Designing a nanobody against a PemK/MazF family toxin

A tryptophan on a strand offered a broad aromatic surface at this site on the target, a type II toxin-antitoxin system PemK/MazF family toxin from Neglectibacter timonensis. The starting nanobody met the site mainly through its third complementarity-determining region, CDR3. All structures and binding effects described here were predicted by computation, and none was measured.

Target sequence: MIDVTIQTGDMYWCDLGAGGDSDKIRKMRPVIVVKCEQNSTLAHVVPLTGNPHKPRNLRHITIMGYGLHKPSTTLIEQVCLVEKASLNGRIGSIRGTEELEQILTCLAQYFSPDAA

Starting nanobody: QVQLVESGGGSVQAGGSLRLSCAASGYTSSIDFMAWFRQAPGKGDERVAVIILSSGITNYADSVKGRFTISQDNAKNTVYLQMNSLKPEDTALYYCASEQLLDDGSYLFNWGQGTQVTVSS

Predicted starting complex, target first:
Amino acid sequence: MIDVTIQTGDMYWCDLGAGGDSDKIRKMRPVIVVKCEQNSTLAHVVPLTGNPHKPRNLRHITIMGYGLHKPSTTLIEQVCLVEKASLNGRIGSIRGTEELEQILTCLAQYFSPDAA
Amino acid sequence: QVQLVESGGGSVQAGGSLRLSCAASGYTSSIDFMAWFRQAPGKGDERVAVIILSSGITNYADSVKGRFTISQDNAKNTVYLQMNSLKPEDTALYYCASEQLLDDGSYLFNWGQGTQVTVSS
């Protein structure tokens, strides 16, 4: 839907492009929107994985439910900008949940200078 | 490469039933989930049912819960959508999708062409 308000905590399938020889085969990844301004064509997202990544010193948060049909783990260190147009299918939302607060806290800590 | 072929669509009166089939071919052993979607005129896509092929666990949209049942036949690489107590608002193009979880944690989606379901009052 073109006229959809995207908010922090909303989850979408993010279209990564062709996954094969046909436009009917798409590479997709679930993402959580962590920052989005209405007057921009871009959104900051944290990708989710169904295959647990083994980060050395990061605390990954796993989300289950909210429209996800598989436990999905946040990849905080892979936060990135995407075109809003690539957000291609709403999954659900964790807006207003403790999971979102934890994700945002971990994201802020990830970018904090190392206090060493 | 996975190919998906839907069948079983048609016209039915309200209160009736239809059974849709989605046959998968190609690298079917790598598919993790299969799902049924529908697109009604003037509306966006709705995922109505999903099945996790390894466990048989299912999930349904609230709009069809209790009326639609997704199931699988592992021997034939086929999933079905049994649609009961059909309503005019169930009129849509129904299509299936395969979802393969890749090693990098993303998914490979493949979509069928769809089969039309028309429910008249």

Residues were numbered sequentially along each chain. Every mutation was made in the nanobody, on the best design so far, called the template.

Trial 1. The CDR3 mutations p.Tyr107Asp and p.Phe109Asn replaced two aromatic residues that lay against target Trp13 and formed backbone hydrogen bonds with Met28 and Arg26, respectively. The pair was predicted to be damaging. No reliable binding pose emerged, probably because small polar side chains could not cover the tryptophan.

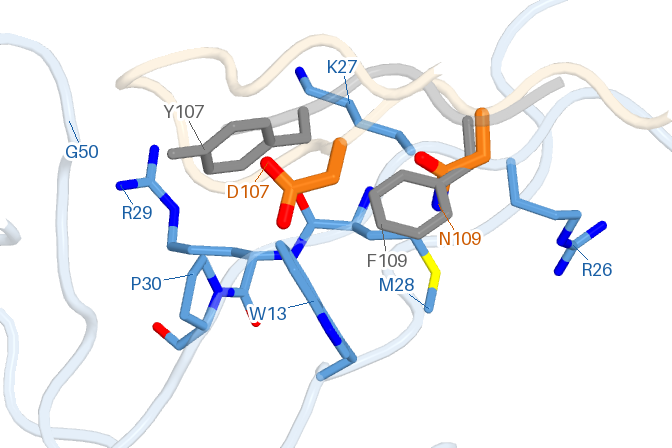
Mutations p.Tyr107Asp and p.Phe109Asn are overlaid on the template's pose near Trp13, Arg26 and Met28, with old side chains gray, new ones orange and target residues blue. Dashes in these pictures mark polar contacts in a single prediction; a bond that most other predictions lack is treated as absent in the text.

Trial 2. Here p.Ser106Gly removed a side chain resting against target Lys27 and Arg29, while p.Phe109Met replaced the ring on Trp13 and Met28. This was predicted to be damaging, and the pose was uncertain. Methionine, although hydrophobic, may have substituted poorly for a flat ring.

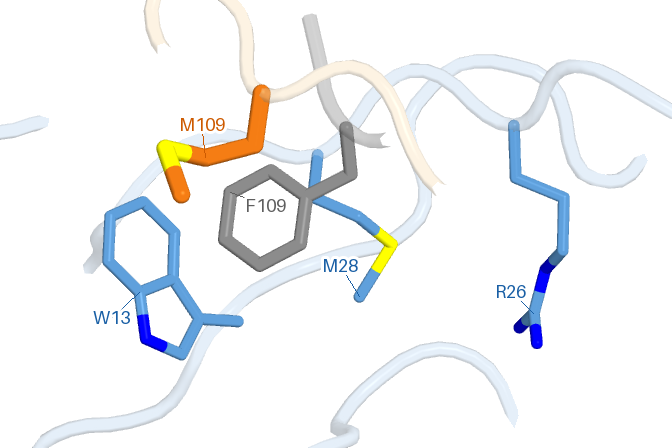
Mutation p.Phe109Met is shown with target Trp13, Arg26 and Met28.

Trial 3. In CDR3, p.Glu99Asn altered a hydrogen-bond partner of target His69, and p.Phe109Val shortened the side chain on Trp13. Together they were predicted to be damaging. The nanobody could not be placed reliably, perhaps because valine lacked phenylalanine's reach.

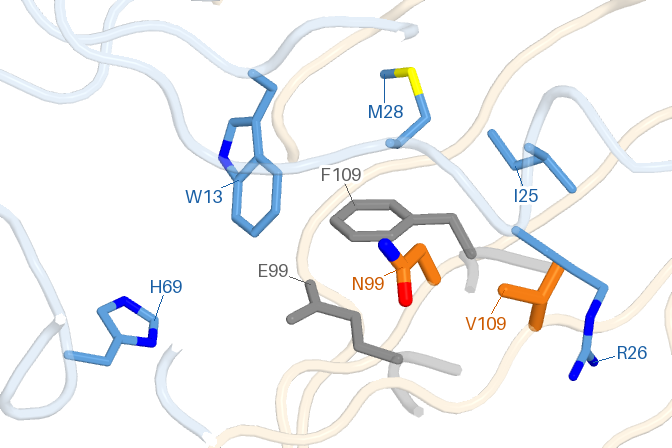
Mutations p.Phe109Val and p.Glu99Asn appear with target Trp13, Met28 and His69.

Trial 4. The CDR1 ring against target His69 was changed by p.Phe33Ile, along with p.Ser106Gly beside Lys27 and Arg29. The combination was predicted to be damaging and gave no dependable pose. Lost aromatic packing or a looser CDR3 could have been responsible.

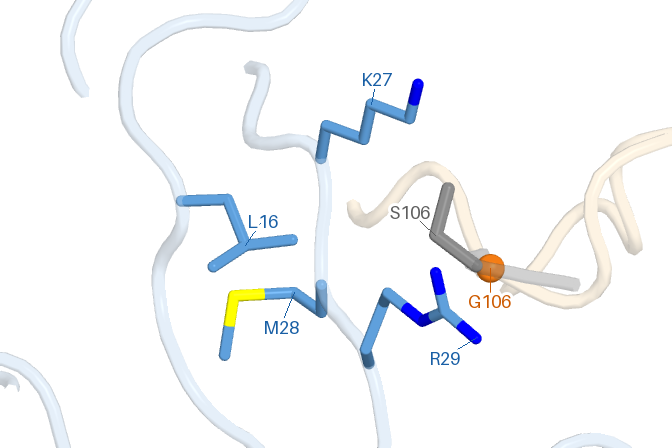
Mutation p.Ser106Gly is shown beside target Lys27 and Arg29.

Trial 5. Mutation p.Leu102Trp enlarged a CDR3 residue that touched target Lys27 and bonded through its backbone to Asn51; p.Phe109Leu replaced the ring on Trp13. The predicted effect was damaging, with no settled pose. Every replacement of Phe109 had now fared poorly, suggesting a need for its ring, although none was tested alone.

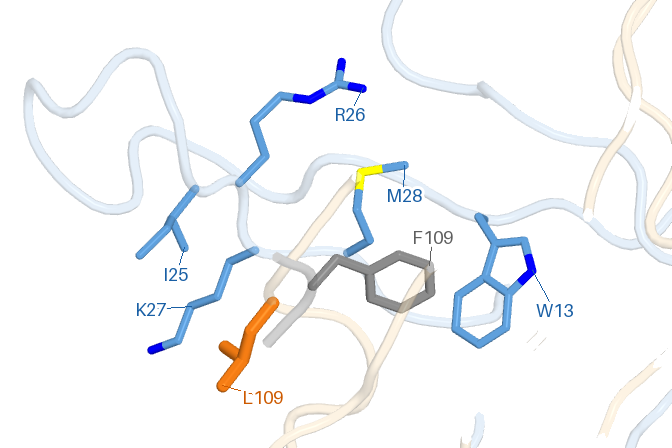
Mutation p.Phe109Leu appears with target Trp13, Arg26 and Met28.

Trial 6. Nanobody Asp103 grazed target Asn51, and Leu108 lay against Gly19 and Ile25. Changing them by p.Asp103Ile and p.Leu108Phe was predicted to be damaging. The new contacts were unresolved, but a rigid ring may have fitted poorly in leucine's place.

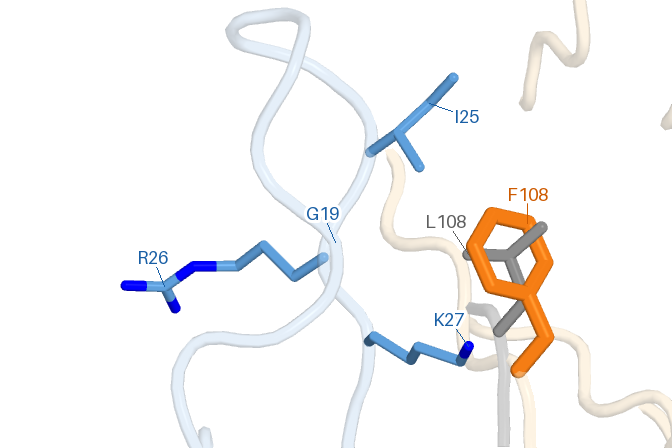
Mutation p.Leu108Phe is drawn near target Gly19 and Ile25.

Trial 7. Mutation p.Tyr107Phe took the hydroxyl from the ring on target Trp13 and Pro30, and p.Asn110Gln lengthened a residue touching Ile25. These conservative changes were predicted to be damaging. Without a trustworthy pose, the cause remained unexplained.

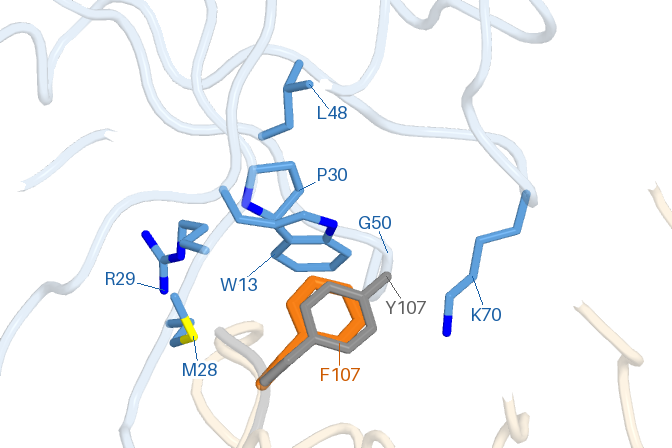
Mutation p.Tyr107Phe is shown with target Trp13, Met28 and Pro30.

Trial 8. Two acids entered CDR3 through p.Gly105Asp, where glycine brushed target Arg29 and Leu48 to Asn51, and p.Ser106Asp, where serine met Lys27 and Arg29. Despite the basic neighbors, they were predicted to be damaging. No clear pose resulted; the loop may have needed glycine's small size or backbone freedom.

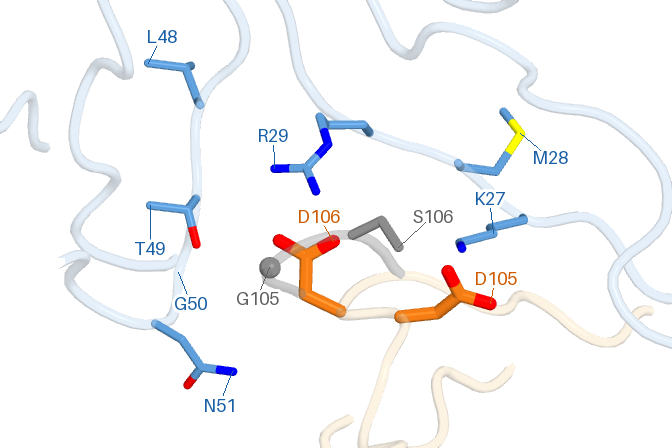
Mutations p.Gly105Asp and p.Ser106Asp are overlaid on the template's pose near target Lys27, Arg29 and Asn51.

Trial 9. Mutation p.Asp104Leu replaced an acid that formed salt bridges with target Lys27 and Arg29, while p.Gly105Met added bulk near Thr49. The pair was predicted to be damaging and left the pose in doubt. Lost charge pairing and crowding were both plausible causes.

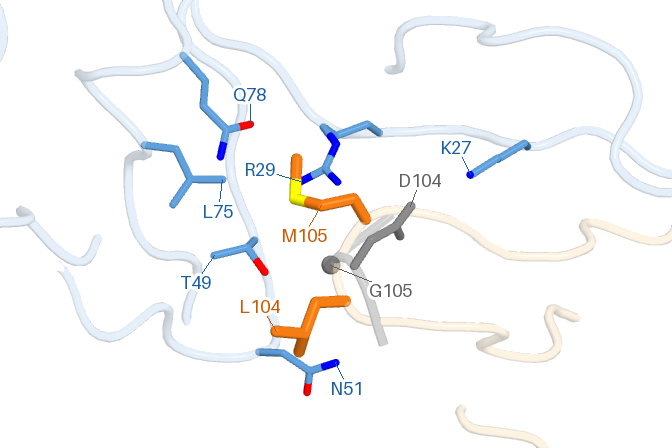
Mutations p.Asp104Leu and p.Gly105Met are overlaid on the template's pose near target Lys27, Arg29 and Thr49.

Trial 10. Adjacent CDR3 leucines, the first against target Gly50 and Lys70 and the second against Lys27, underwent p.Leu101Tyr and p.Leu102Val. The exchange was predicted to be damaging. No reliable complex was available to show which new shape mattered.

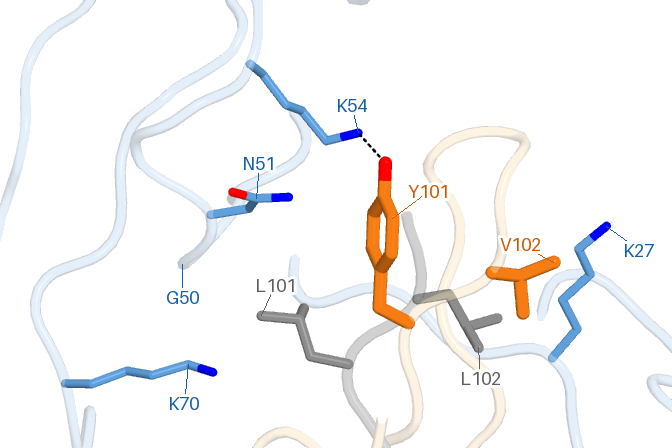
Mutations p.Leu101Tyr and p.Leu102Val appear with target Lys27, Gly50 and Lys70.

Trial 11. Mutation p.Gly105Ser added a small side chain where the loop skimmed target Leu48 to Asn51, and p.Asn110Gln changed the contact with Ile25. This was predicted to be damaging, with an uncertain pose. The result fitted a preference for Gly105, although Gln110 had also appeared in an earlier setback.

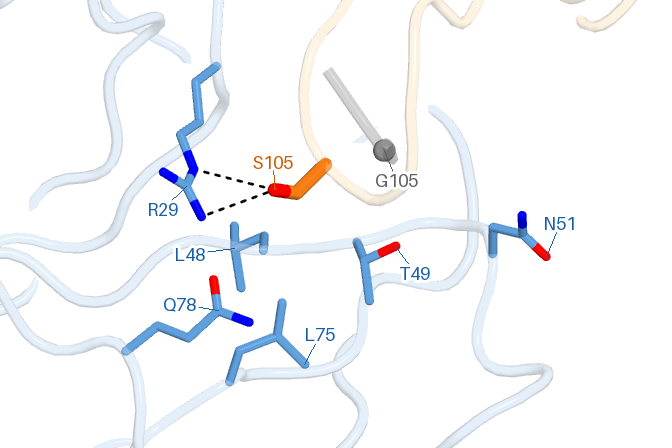
Mutation p.Gly105Ser is drawn near target Leu48, Thr49 and Asn51.

Trial 12. Larger side chains came with p.Ser106Met, beside target Lys27 and Arg29, and p.Tyr107Trp, on Trp13 and Pro30. They were predicted to be damaging. No convincing pose emerged, possibly because the bulk disturbed backbone pairing with target Met28.

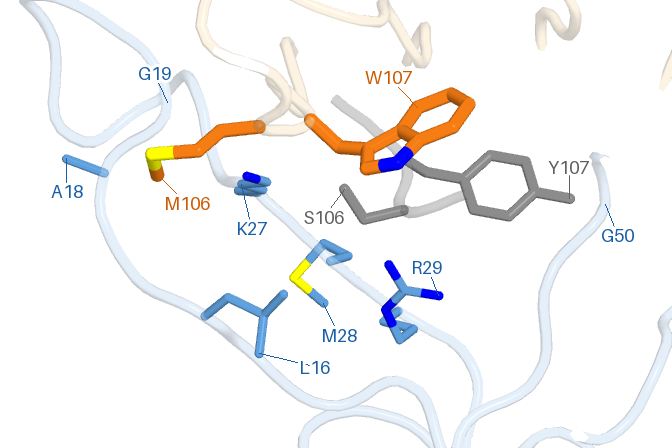
Mutations p.Ser106Met and p.Tyr107Trp are overlaid on the template's pose near target Lys27, Met28 and Arg29.

Trial 13. Mutation p.Phe33Tyr added a hydroxyl to the ring on target His69, and p.Asp103Gly removed an acid that scarcely reached Asn51. The pair was predicted to be advantageous and entered the template. Tyr33 kept the His69 contact and framework Trp111 gained one with target Lys24, while Leu101 left Gly50 and Asp104 lost its salt bridge to Arg29. Glycine may have let CDR3 settle differently, but the contacts singled out neither mutation.

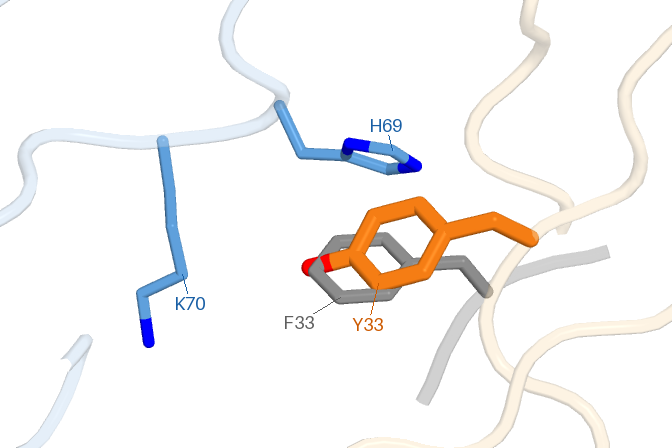
Mutation p.Phe33Tyr is shown with target His69 and Lys70.

Trial 14. In CDR1, p.Thr28Ile changed a residue with no lasting target contact; in CDR3, p.Leu101Glu replaced a leucine now only grazing target Lys70. Predicted to be advantageous together, both were carried forward. Glu101 formed a salt bridge with Lys70 while Ile28 remained unengaged, making charge pairing a plausible, though unisolated, explanation.

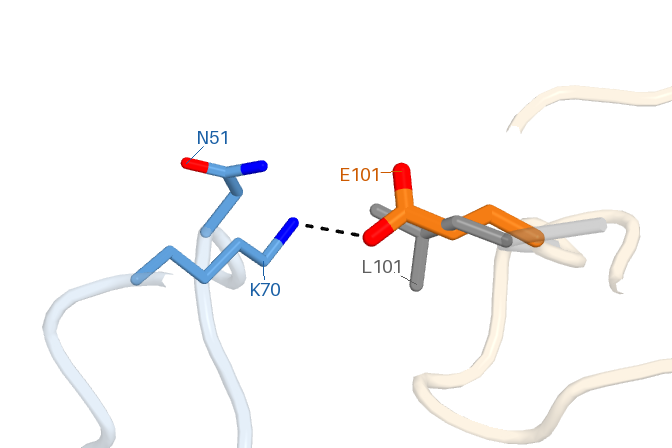
Mutation p.Leu101Glu appears with target Asn51 and Lys70.

Trial 15. Mutation p.Tyr33Gln exchanged the ring on target His69 for an amide, and p.Leu102Ile reshaped a residue lightly touching Lys27. The result was predicted to be strongly damaging. Yet Gln33 touched and hydrogen-bonded to His69, Ile102 rested on Lys27, and other contacts formed. These gains were perhaps outweighed by losing the ring, the bond from framework Arg47 to target Gly67, and the packing of Leu108 against target Ile25.

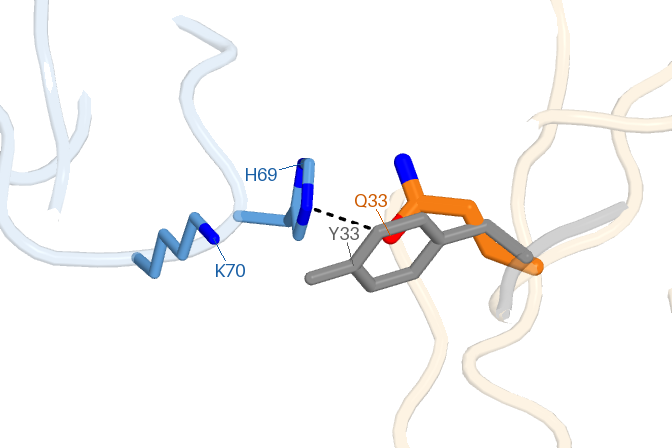
Mutation p.Tyr33Gln is drawn beside target His69 and Lys70.

Trial 16. In CDR2, p.Asn59Phe replaced a residue that hydrogen-bonded to the backbone of target Leu68 and touched His69; p.Glu101Gln neutralized the partner of Lys70. This was predicted to be severely damaging. No dependable pose remained, plausibly because phenylalanine could not supply the hydrogen bond, nor glutamine the salt bridge.

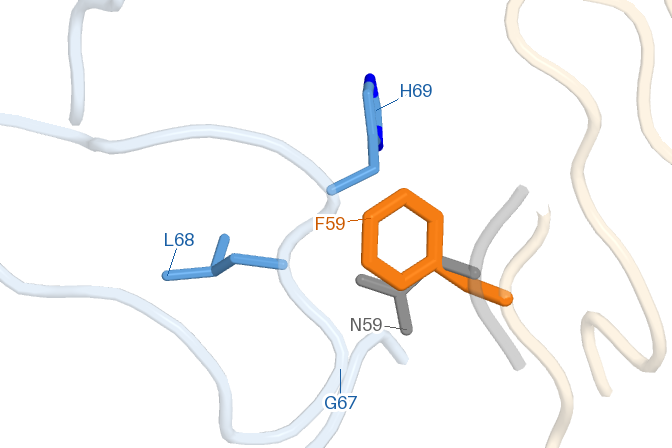
Mutation p.Asn59Phe is shown with target Gly67, Leu68 and His69.

Trial 17. Mutation p.Val50Leu enlarged a CDR2 residue against target His69, while p.Tyr107Gln removed the ring on Trp13 and Pro30. The predicted effect was strongly damaging, and the pose was unresolved. Crowding at the histidine or an uncovered tryptophan could have contributed.

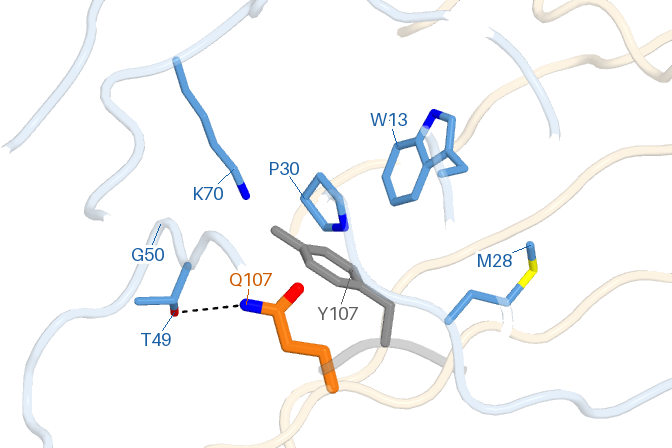
Mutation p.Tyr107Gln appears with target Trp13, Met28 and Pro30.

Trial 18. In CDR2, p.Ile52Asp replaced a residue lying against target His69; in CDR3, p.Glu99Phe replaced an acid now just brushing Trp13. The pair was predicted to be advantageous and joined the template. Phe99 contacted both Trp13 and His69, whereas Asp52 made no stable contact. Nanobody Arg47 traded its His69 hydrogen bond for packing on Trp13, Glu101 and Tyr107 gained hydrogen bonds to target Asn51 and His69, respectively, and Asp104 lost its backbone bond to Arg29. A ring bridging two target rings offered a likely reason, although neither mutation was tested alone.

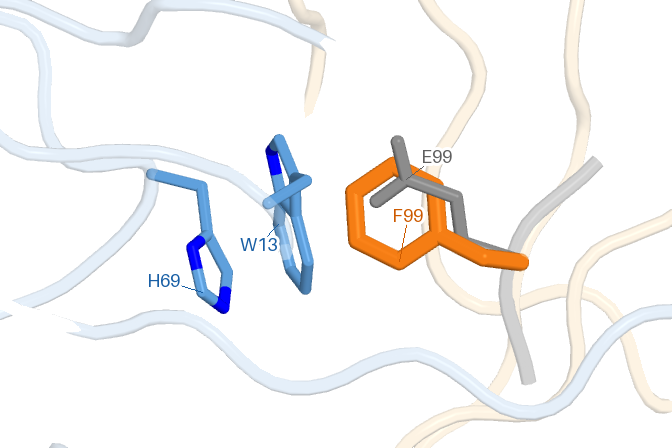
Mutation p.Glu99Phe is shown with target Trp13 and His69.

Trial 19. Mutation p.Tyr33Arg replaced the ring on target His69, and p.Ser106Tyr enlarged a residue now skimming Leu16 and Met28. They were predicted to be severely damaging, with no reliable pose. Arginine may have been repelled by target Lys70, or tyrosine may have crowded the strand.

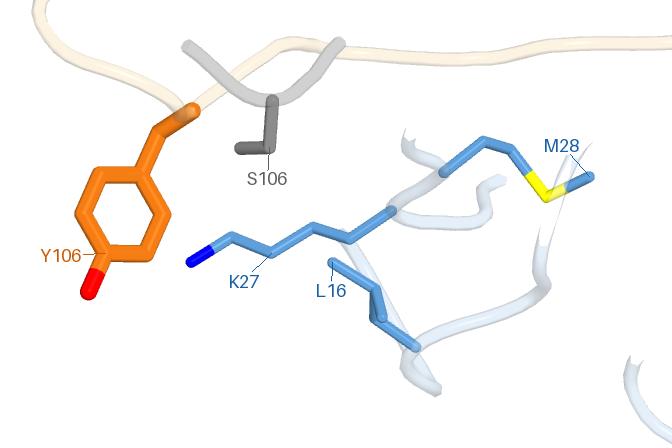
Mutation p.Ser106Tyr is overlaid on the template's pose near target Leu16, Lys27 and Met28.

The best design came from trial 18 and was predicted to be far better than the start. It carried p.Thr28Ile, p.Phe33Tyr, p.Ile52Asp, p.Glu99Phe, p.Leu101Glu and p.Asp103Gly.

Final nanobody: QVQLVESGGGSVQAGGSLRLSCAASGYISSIDYMAWFRQAPGKGDERVAVIDLSSGITNYADSVKGRFTISQDNAKNTVYLQMNSLKPEDTALYYCASFQELGDGSYLFNWGQGTQVTVSS

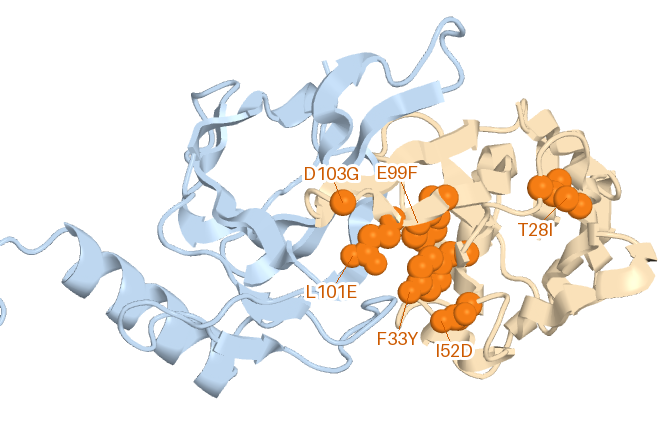
The final complex is shown with the target pale blue, the nanobody pale orange and the mutated side chains as orange spheres.

The predictions favored a binder that surrounded target Trp13 and His69 with aromatic side chains: Phe109 on the tryptophan, Tyr33 on the histidine, and Phe99 and Tyr107 on both. Backbone hydrogen bonds from nanobody residues 107, 109 and 111 to target Met28, Arg26 and Lys24 aligned the chains, with Leu108 against Ile25. Framework Phe37 and Arg47 also covered Trp13, while Asp45 and Arg47 paired with the backbone of target Arg90. The favored polar side chains were an acid at 101 facing target Lys70 and asparagine at 59 reaching the Leu68 backbone.

The predictions disfavored designs that removed the rings at 33 or 109, replaced Tyr107 even with another aromatic, or altered Gly105 or Ser106. Because mutations always came in pairs, each single-position preference remained an inference.